# Questions on a three-helix minibinder for a bacterial ABM domain

The target is an ABM domain-containing protein from bacteria, a family named after the antibiotic biosynthesis monooxygenases. The sequence shown may be one domain of a longer protein.

Target sequence: MDQICLVVPVQPGKSDDAREFMDELEKSRMADYAASEERIGITKEVWFLAGTPGGDTLVAYIESDDFGEALTRFSGSQNDFDLWFKQRLADSTGVDLNNPPEMTLPELLSSYSSELSVA

The binder is a 70-residue minibinder, and the changes below start from this design.

Starting sequence: SEELRELLREAEEVQREARTEDERYYIQELVDQMRAQLAAAKSEEQRERILRSYINQMRRALENFRELAQ

A model of the two together, with the target as the first chain:
């Protein structure tokens, strides 16, 4: 299982757009979002907006069995929801997930989870 | 490679286009992130993709700053 952190600066003047994007994702489009996550193999995705001296930054925590495969599938997807998601992220950050960079991801240093599962 | 050199030059040119203090600060933050990713990159293809992504982000940022000033 992959534990991934993404750190993506928000474009000047686009913080409210980022908030609206994430609000719509959670409130209006949750069913499409869940279906997309199942298609690409993401099992957890949490988004944060963090303030910095240079402006706001979107931060995502993601769990996936294979994040490289998930990103490849999402990048190539022509599903209407996936295209909408990619466009909204590009509007907020300038990052184009139709042609994603092969990014060096933040190094995972430590993790803890409580044992609440049935297994 | 000649593609990588062209992209590095383009990134430097976009950085020099920043004019205001806000623009310079924001662009410097992107350049710092870009340099960190480039230093950790393991292939020339990865470096080229990083450069293209950050060049696009920097160009969009300058455009957005100018829109806000109108």
């Amino acid at each position: 299982m992959d534990q991934i952190c993404l750190v993506v600066p928000v474009q000047p003047g686009k913080s409210d757009d980022a908030r609206e994007f994430m609000d719509e994702l959670e409130k209006s489009r949750m069913a499409d979002y869940a279906a997309s996550e199942e298609r690409i193999g993401i099992t957890k995705e949490v988004w944060f907006l963090a303030g910095t001296p240079g402006g706001d930054t979107l931060v995502a925590y993601i769990e996936s069995d294979d994040f490289g495969e998930a990103l490849t599938r999402f990048s190539g997807s022509q599903n209407d929801f996936d295209l909408w998601f990619k466009q909204r992220l590009a509007d907020s950050t300038g990052v184009d997930l139709n042609n994603p960079p092969e990014m060096t991801l933040p190094e995972l240093l430590s993790s803890y989870s409580s044992e609440l599962s049935v297994a | 490679s000649e593609e990588l050199r062209e992209l590095l030059r383009e990134a430097e040119e976009v950085q020099r286009e920043a004019r205001t203090e806000d623009e310079r600060y924001y662009i410097q933050e992107l350049v710092d992130q870009m340099r960190a990713q480039l230093a950790a990159a393991k292939s020339e293809e990865q470096r080229e993709r990083i450069l293209r992504s950050y060049i696009n982000q920097m160009r969009r940022a300058l455009e957005n700053f100018r829109e806000l000033a109108q």

The modelled site on the target is mostly loop. It runs through Val10, Gln11, Pro12 and Gly13, past Pro53 and Gly54, and on to Gly94 and the stretch from Pro101 to Thr104, with Pro9 on a strand and Ala90 on a helix at its edges. It is rich in proline and glycine, with many exposed backbone groups. Helices 2 and 3 of the binder cover it. Every structure and binding outcome here is computed, not measured. Each mutant is compared with the best design so far, which changes only when a mutant is predicted to beat it.

## 1. Y26F/Q33N/A40V/I50L

Problem: What is the best estimate of whether Y26F/Q33N/A40V/I50L strengthens, weakens or preserves binding to the target?

Solution: Weakens, by this estimate, so the starting design stays the best. On helix 2, Tyr26 hydrogen-bonds to the backbone of Val10 and touches Val10 and Pro12. Phe26 has no hydroxyl and loses that bond, though it gains contact with Pro9 and Gln11. Asn33 loses Pro9 and Val40 loses Thr104, while Leu50 on helix 3 gains Pro101. The whole pose also shifts, costing the backbone hydrogen bonds from Gln57 and Ala61 to Gln11. The missing hydroxyl may contribute, but four changes together cannot be separated.

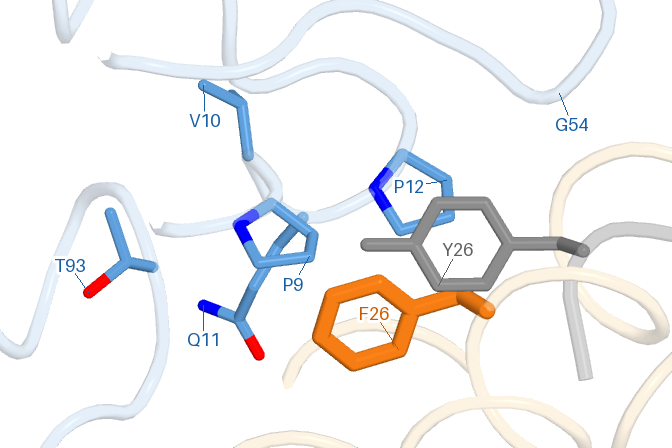
Close-up of Y26F near target residues Pro9, Val10, Gln11 and Pro12, with the old side chain gray, the new one orange and the target blue. These views use one predicted model apiece and draw its polar contacts as dashes; some don't hold up in repeat predictions, and the text doesn't count them.

## 2. R49K/R60K

Problem: With R49K/R60K, is binding to the target tightened or loosened?

Solution: Tightened, by the look of the prediction, and this mutant becomes the best design so far. Both positions are on helix 3. Arg49 forms a salt bridge with Glu102 and touches Pro101; Lys49 keeps only Pro101. Lys60 keeps Arg60's hydrogen bond to the backbone of Ala90, but trades contact with Gly94 for Gln11 and Asp91. A positive charge beside Asp91 is probably favorable, though the pair does not show which change matters.

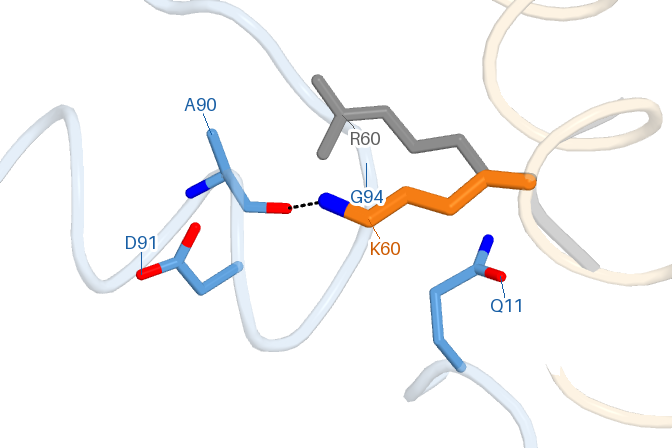
Close-up of R60K, with target residues Gln11, Ala90, Asp91 and Gly94.

## 3. Q46M/K60E/A61K/L68M

Problem: Does Q46M/K60E/A61K/L68M weaken binding?

Solution: Yes, it does, and by a wide margin in the prediction, so the double-lysine design stands. All four positions are on helix 3. Gln46 hydrogen-bonds to Glu102, Lys60 sits by Asp91, Ala61 rests on Pro12, and Leu68 covers Pro12 and Gly13. With the changes, the model no longer finds a reliable placement, so no new contacts can be read. Glu60 would put negative charge near Asp91, a likely penalty, but the blame cannot be divided.

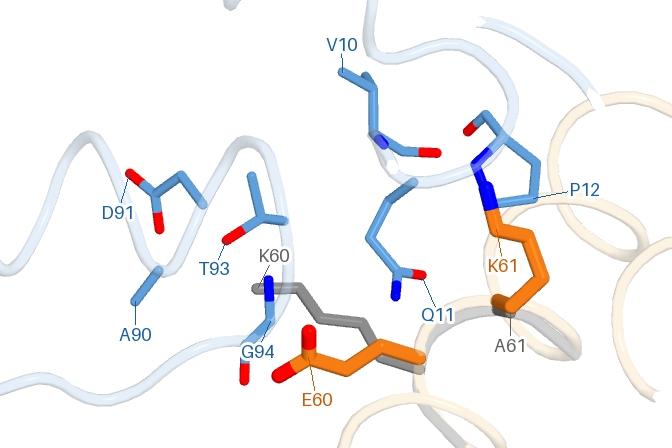
Close-up of K60E and A61K, laid onto the earlier design's pose, with target residues including Gln11, Pro12, Ala90 and Asp91.

## 4. F65L

Problem: Does F65L affect how the binder binds the target?

Solution: It seems to: predicted binding weakens greatly, and the change is not kept. Phe65, late in helix 3, lies against Pro12. Leucine is also nonpolar, but smaller and not aromatic, and the model loses its dependable pose. As this is a single change, the effect belongs to position 65. The likely reason is that Pro12 favors a broad aromatic face.

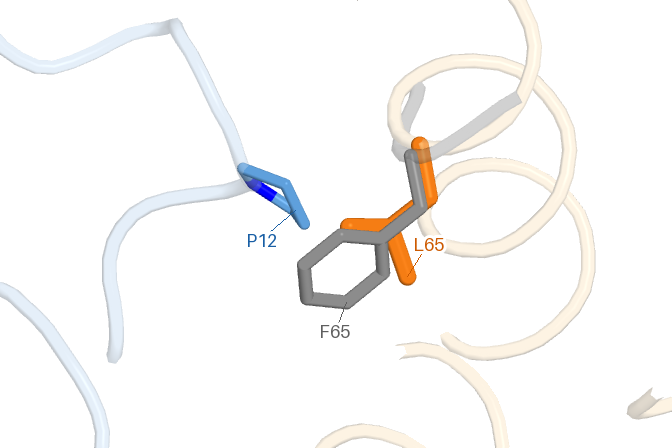
Close-up of F65L, with target residue Pro12.

## 5. N64V

Problem: Say we engineer N64V into the binder. Gain, loss, or no real change in binding?

Solution: Loss, and a large one, as predicted; the best design so far is unchanged. Asn64 on helix 3 hydrogen-bonds to Gln11 and touches Pro12. Valine's side chain cannot hydrogen-bond, which probably leaves Gln11 without its partner. The model gives no trustworthy pose for Val64, so what replaces the old contacts is unknown.

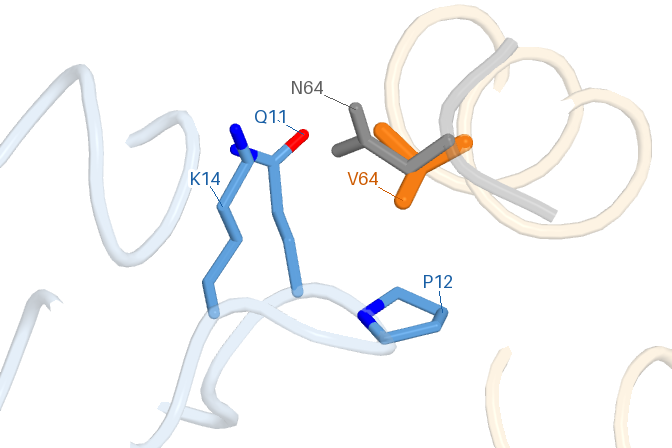
Close-up of N64V, with target residues Gln11, Pro12 and Lys14.

## 6. Y26L/E29Q/Q37E/N64Q

Problem: Does the best estimate say that Y26L/E29Q/Q37E/N64Q strengthens, weakens or preserves binding to the target?

Solution: Weakens, and severely, by this estimate; the mutant is set aside. Tyr26 bonds to the backbone of Val10 and touches Val10 and Pro12, Gln37 touches Met103, and Asn64 bonds to Gln11. Glu29 has no steady contact with the target. No reliable pose emerges for the mutant. Leu26 lacks both the ring and the hydroxyl of tyrosine, a plausible cost, but the other three changes may share in the loss.

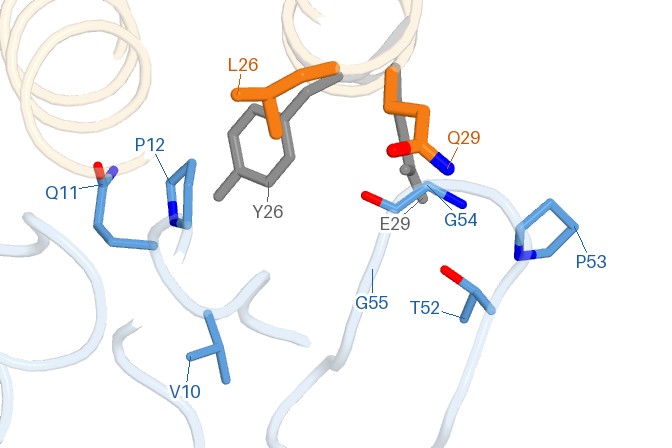
Close-up of Y26L and E29Q, laid onto the earlier design's pose, with target residues including Val10, Gln11, Pro12 and Gly54.

## 7. Y26R

Problem: With Y26R alone, is binding to the target tightened or loosened?

Solution: Loosened, and by a lot, according to the model, so Tyr26 stays. Arg26 still hydrogen-bonds to the backbone of Val10 and adds a bond to the backbone of Asp56, but it no longer lies against Val10 and Pro12. Gln33 also loses Pro9. New contacts appear elsewhere, including Tyr54 with Met103, without rescuing the prediction. Hydrogen bonding alone seems insufficient here; the tyrosine ring probably matters too.

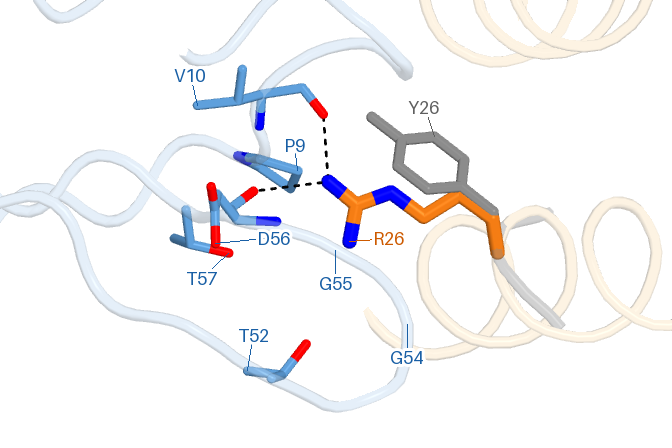
Close-up of Y26R, with target residues including Pro9, Val10, Gly54 and Asp56.

## 8. E29A

Problem: Does E29A weaken binding?

Solution: Yes, it does, in the prediction, though less drastically than many losses can be; the best design so far keeps Glu29. Neither Glu29 nor Ala29, on helix 2, holds a steady contact with the target. The one recorded difference is that nearby Tyr26 loses its contact with Val10. Why removing Glu29 should cause this is not clear from the contacts.

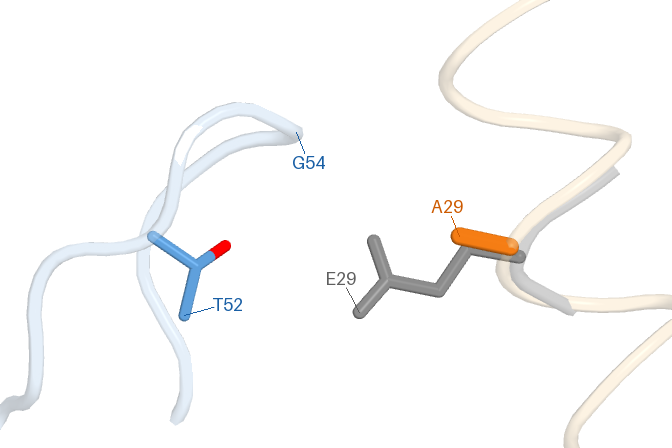
Close-up of E29A, with target residues Thr52 and Gly54.

## 9. N56T/A61E

Problem: Does N56T/A61E affect how the binder binds the target?

Solution: It seems to: binding is predicted to weaken severely, and neither change is carried forward. On helix 3, the Asn56 side chain hydrogen-bonds to the backbone of Gly94. Ala61 touches Pro12, and its own backbone bonds to Gln11. The mutant has no dependable pose. Glu61 is larger and charged where a small alanine meets proline, which may be unfavorable, but Thr56 could be equally responsible.

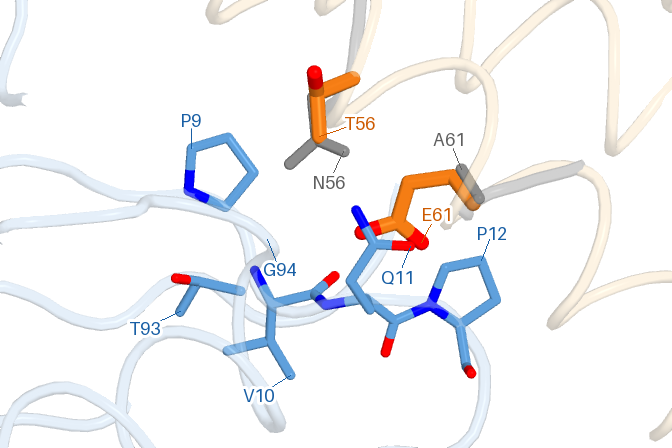
Close-up of N56T and A61E, laid onto the earlier design's pose, with target residues including Gln11, Pro12 and Gly94.

## 10. L30A

Problem: Say we put L30A into the binder. Gain, loss, or no real change in binding?

Solution: Loss, and a heavy one by prediction, so Leu30 remains. This helix 2 residue lies against Pro9 on the target's strand. Alanine is nonpolar too, but much smaller, and probably leaves Pro9 poorly covered. The model finds no reliable pose, and with only one change made, the loss traces to position 30.

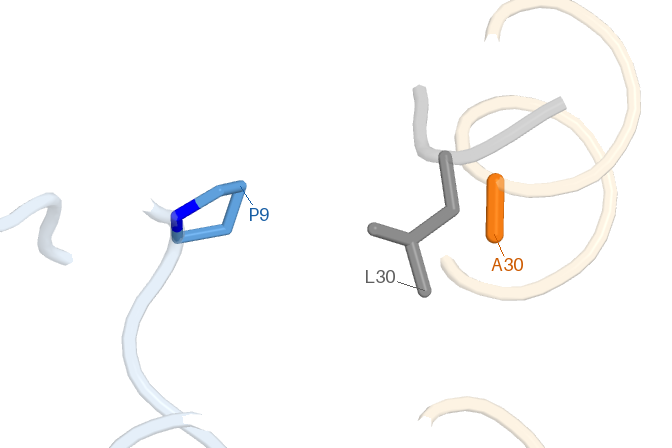
Close-up of L30A, with target residue Pro9.

## 11. Y25L/S53W/A61L/N64F

Problem: By best estimate, does Y25L/S53W/A61L/N64F strengthen, weaken or preserve binding to the target?

Solution: Weakens, and strongly, by this estimate; the best design so far holds. Tyr25 on helix 2 touches Pro53 and Gly54. On helix 3, Ser53 touches Pro101, Ala61 meets Pro12, and Asn64 bonds to Gln11. All four replacements are bulky or nonpolar, and the pose becomes unreliable. Phe64 cannot supply a side-chain hydrogen bond to Gln11, one likely cost among several that cannot be told apart.

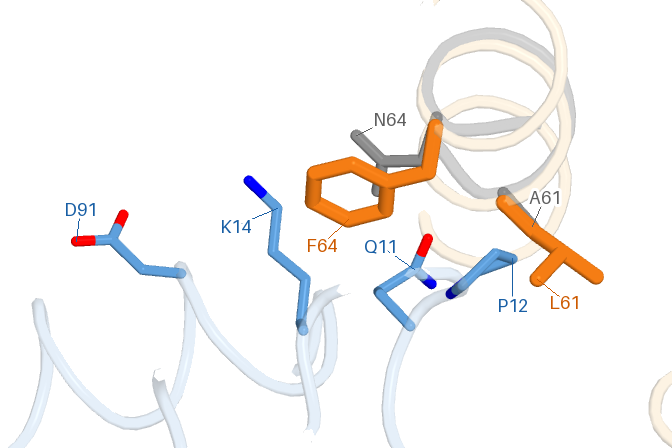
Close-up of A61L and N64F, laid onto the earlier design's pose, with target residues Gln11, Pro12, Lys14 and Asp91.

## 12. I50V/S53Q

Problem: With I50V/S53Q, is binding to the target tightened or loosened?

Solution: Loosened, and markedly, by the look of the model, so both changes are dropped. Ile50 makes only marginal contact with Pro101 and Glu102, and Ser53 touches Pro101. These modest contacts do not explain so large a predicted loss. The mutant's pose is unreliable, and the two changes cannot be judged separately.

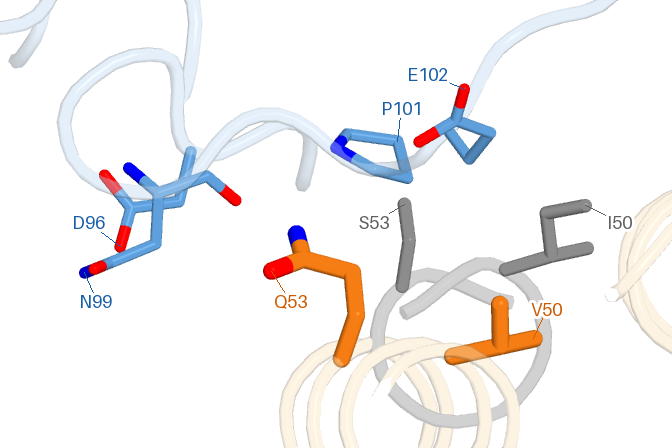
Close-up of I50V and S53Q, with target residues Asp96, Asn99, Pro101 and Glu102.

## 13. Q37N

Problem: Does Q37N weaken binding?

Solution: No, it is predicted to strengthen it, and the mutant becomes the best design so far. Gln37 on helix 2 only touches Met103. Asn37 keeps that contact and adds hydrogen bonds to Thr104, to both its backbone and its side chain. The amide is the same but the side chain is shorter, which probably suits this spot better.

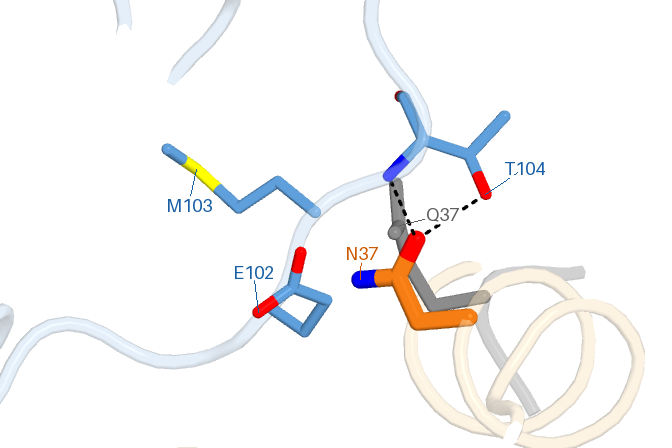
Close-up of Q37N, with target residues Glu102, Met103 and Thr104.

## 14. E17Q/S53F/Q57M/F65W

Problem: Does E17Q/S53F/Q57M/F65W affect how the binder binds the target?

Solution: It seems to: predicted binding improves, and all four changes are carried forward. Phe53 extends Ser53's contact with Pro101 to Val95 and Met103. Met57 keeps the contacts of Gln57 with Gly94 and Val95, along with the backbone hydrogen bond to Gln11. Trp65 stays on Pro12, and residue 17 on helix 1 has no steady contact either way. Elsewhere, Tyr26 gains Pro9 and Lys49 gains a hydrogen bond to Asn99. Phe53's added nonpolar contact is a likely help, but the credit is shared.

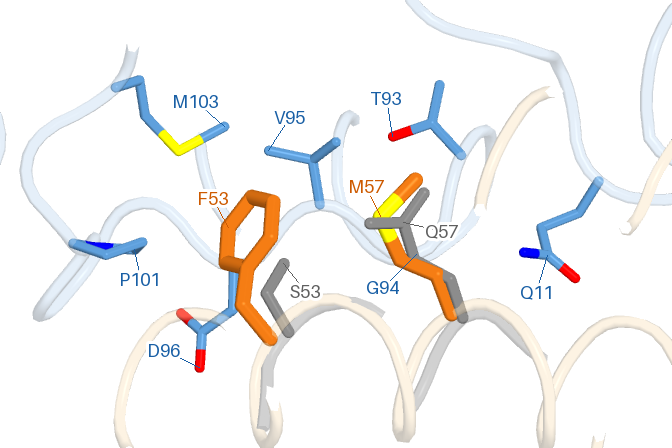
Close-up of S53F and Q57M, with target residues including Gln11, Gly94, Val95, Pro101 and Met103.

## 15. Y26F/E29M

Problem: Say we build Y26F/E29M into the binder. Gain, loss, or no real change in binding?

Solution: Loss, and a large one in the prediction; the best design so far stays as it is. Tyr26 now touches Pro9, Val10 and Pro12 and hydrogen-bonds to Gln11 and the backbone of Val10. Phe26 keeps all three contacts but loses both bonds. Met29 gains contact with Gly54. The lost hydroxyl is the likelier cause, though Met29 cannot be cleared.

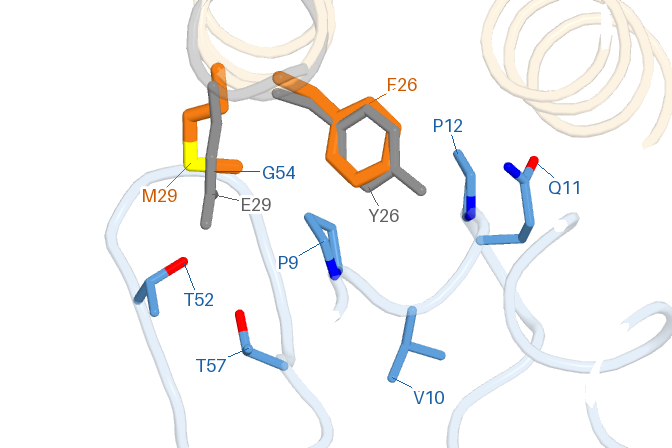
Close-up of Y26F and E29M, with target residues including Pro9, Val10, Gln11, Pro12 and Gly54.

## 16. Y25H/K49R

Problem: What does the best estimate say: does Y25H/K49R strengthen, weaken or preserve binding to the target?

Solution: Weakens, by a wide margin in this estimate, so neither change is kept. Lys49 hydrogen-bonds to Asn99 and the backbone of Pro100, and touches Asn99 and Pro101. Arg49 keeps only a faint contact with Pro101. His25 similarly loses most of Tyr25's contact with Gly54, and Ile50 loses Pro101. Arginine has the same charge as lysine, so charge alone probably does not secure this spot, but the two changes remain entangled.

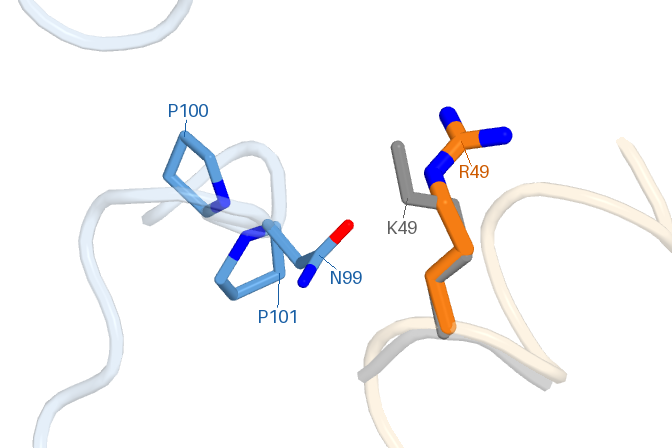
Close-up of K49R, with target residues Asn99, Pro100 and Pro101.

## The final design

The overall best is the design carrying R49K/R60K, Q37N and E17Q/S53F/Q57M/F65W. It is predicted to bind far better than the starting design.

Final sequence: SEELRELLREAEEVQRQARTEDERYYIQELVDQMRANLAAAKSEEQREKILRFYINMMRKALENWRELAQ

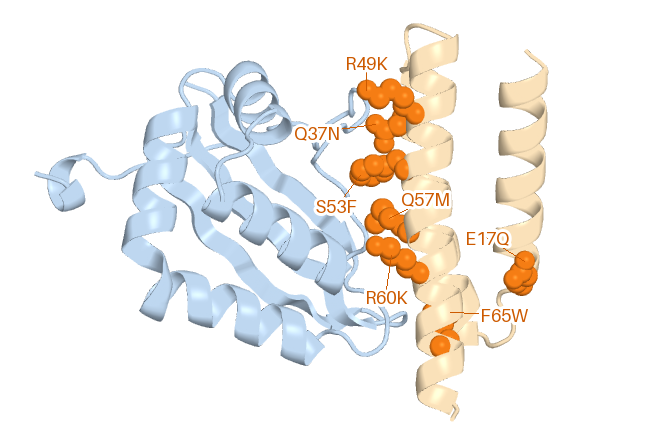
The whole final complex, with the target pale blue, the binder pale orange and the side chains that differ from the start shown as orange spheres.

## What does this target want from a binder?

The predictions favor nonpolar and aromatic side chains over the target's prolines, with polar groups placed to reach the nearby loops. Position 26 carries much of the interface: tyrosine offers both a ring and a hydroxyl, and arginine, tested alone, does badly. Phenylalanine and leucine also fare poorly there, though only in combinations.

Position 30 wants leucine's bulk against Pro9, and position 65 an aromatic ring against Pro12. Asparagine suits position 64, where it reaches Gln11, and position 37, where it reaches Thr104. A small alanine at 61 and asparagine at 56 are the safer choices, since their replacements fail, but always alongside other changes. Glu29 is worth keeping even though its role is unexplained.

Lysine at 49 and 60, phenylalanine at 53 and methionine at 57 belong to improved designs, but their separate contributions are unknown. The predictions advise against trimming Leu30 or Phe65, removing the polar group at 64, or giving up the tyrosine at 26. Negative charge near Asp91 also looks risky, though that rests on one combined mutant.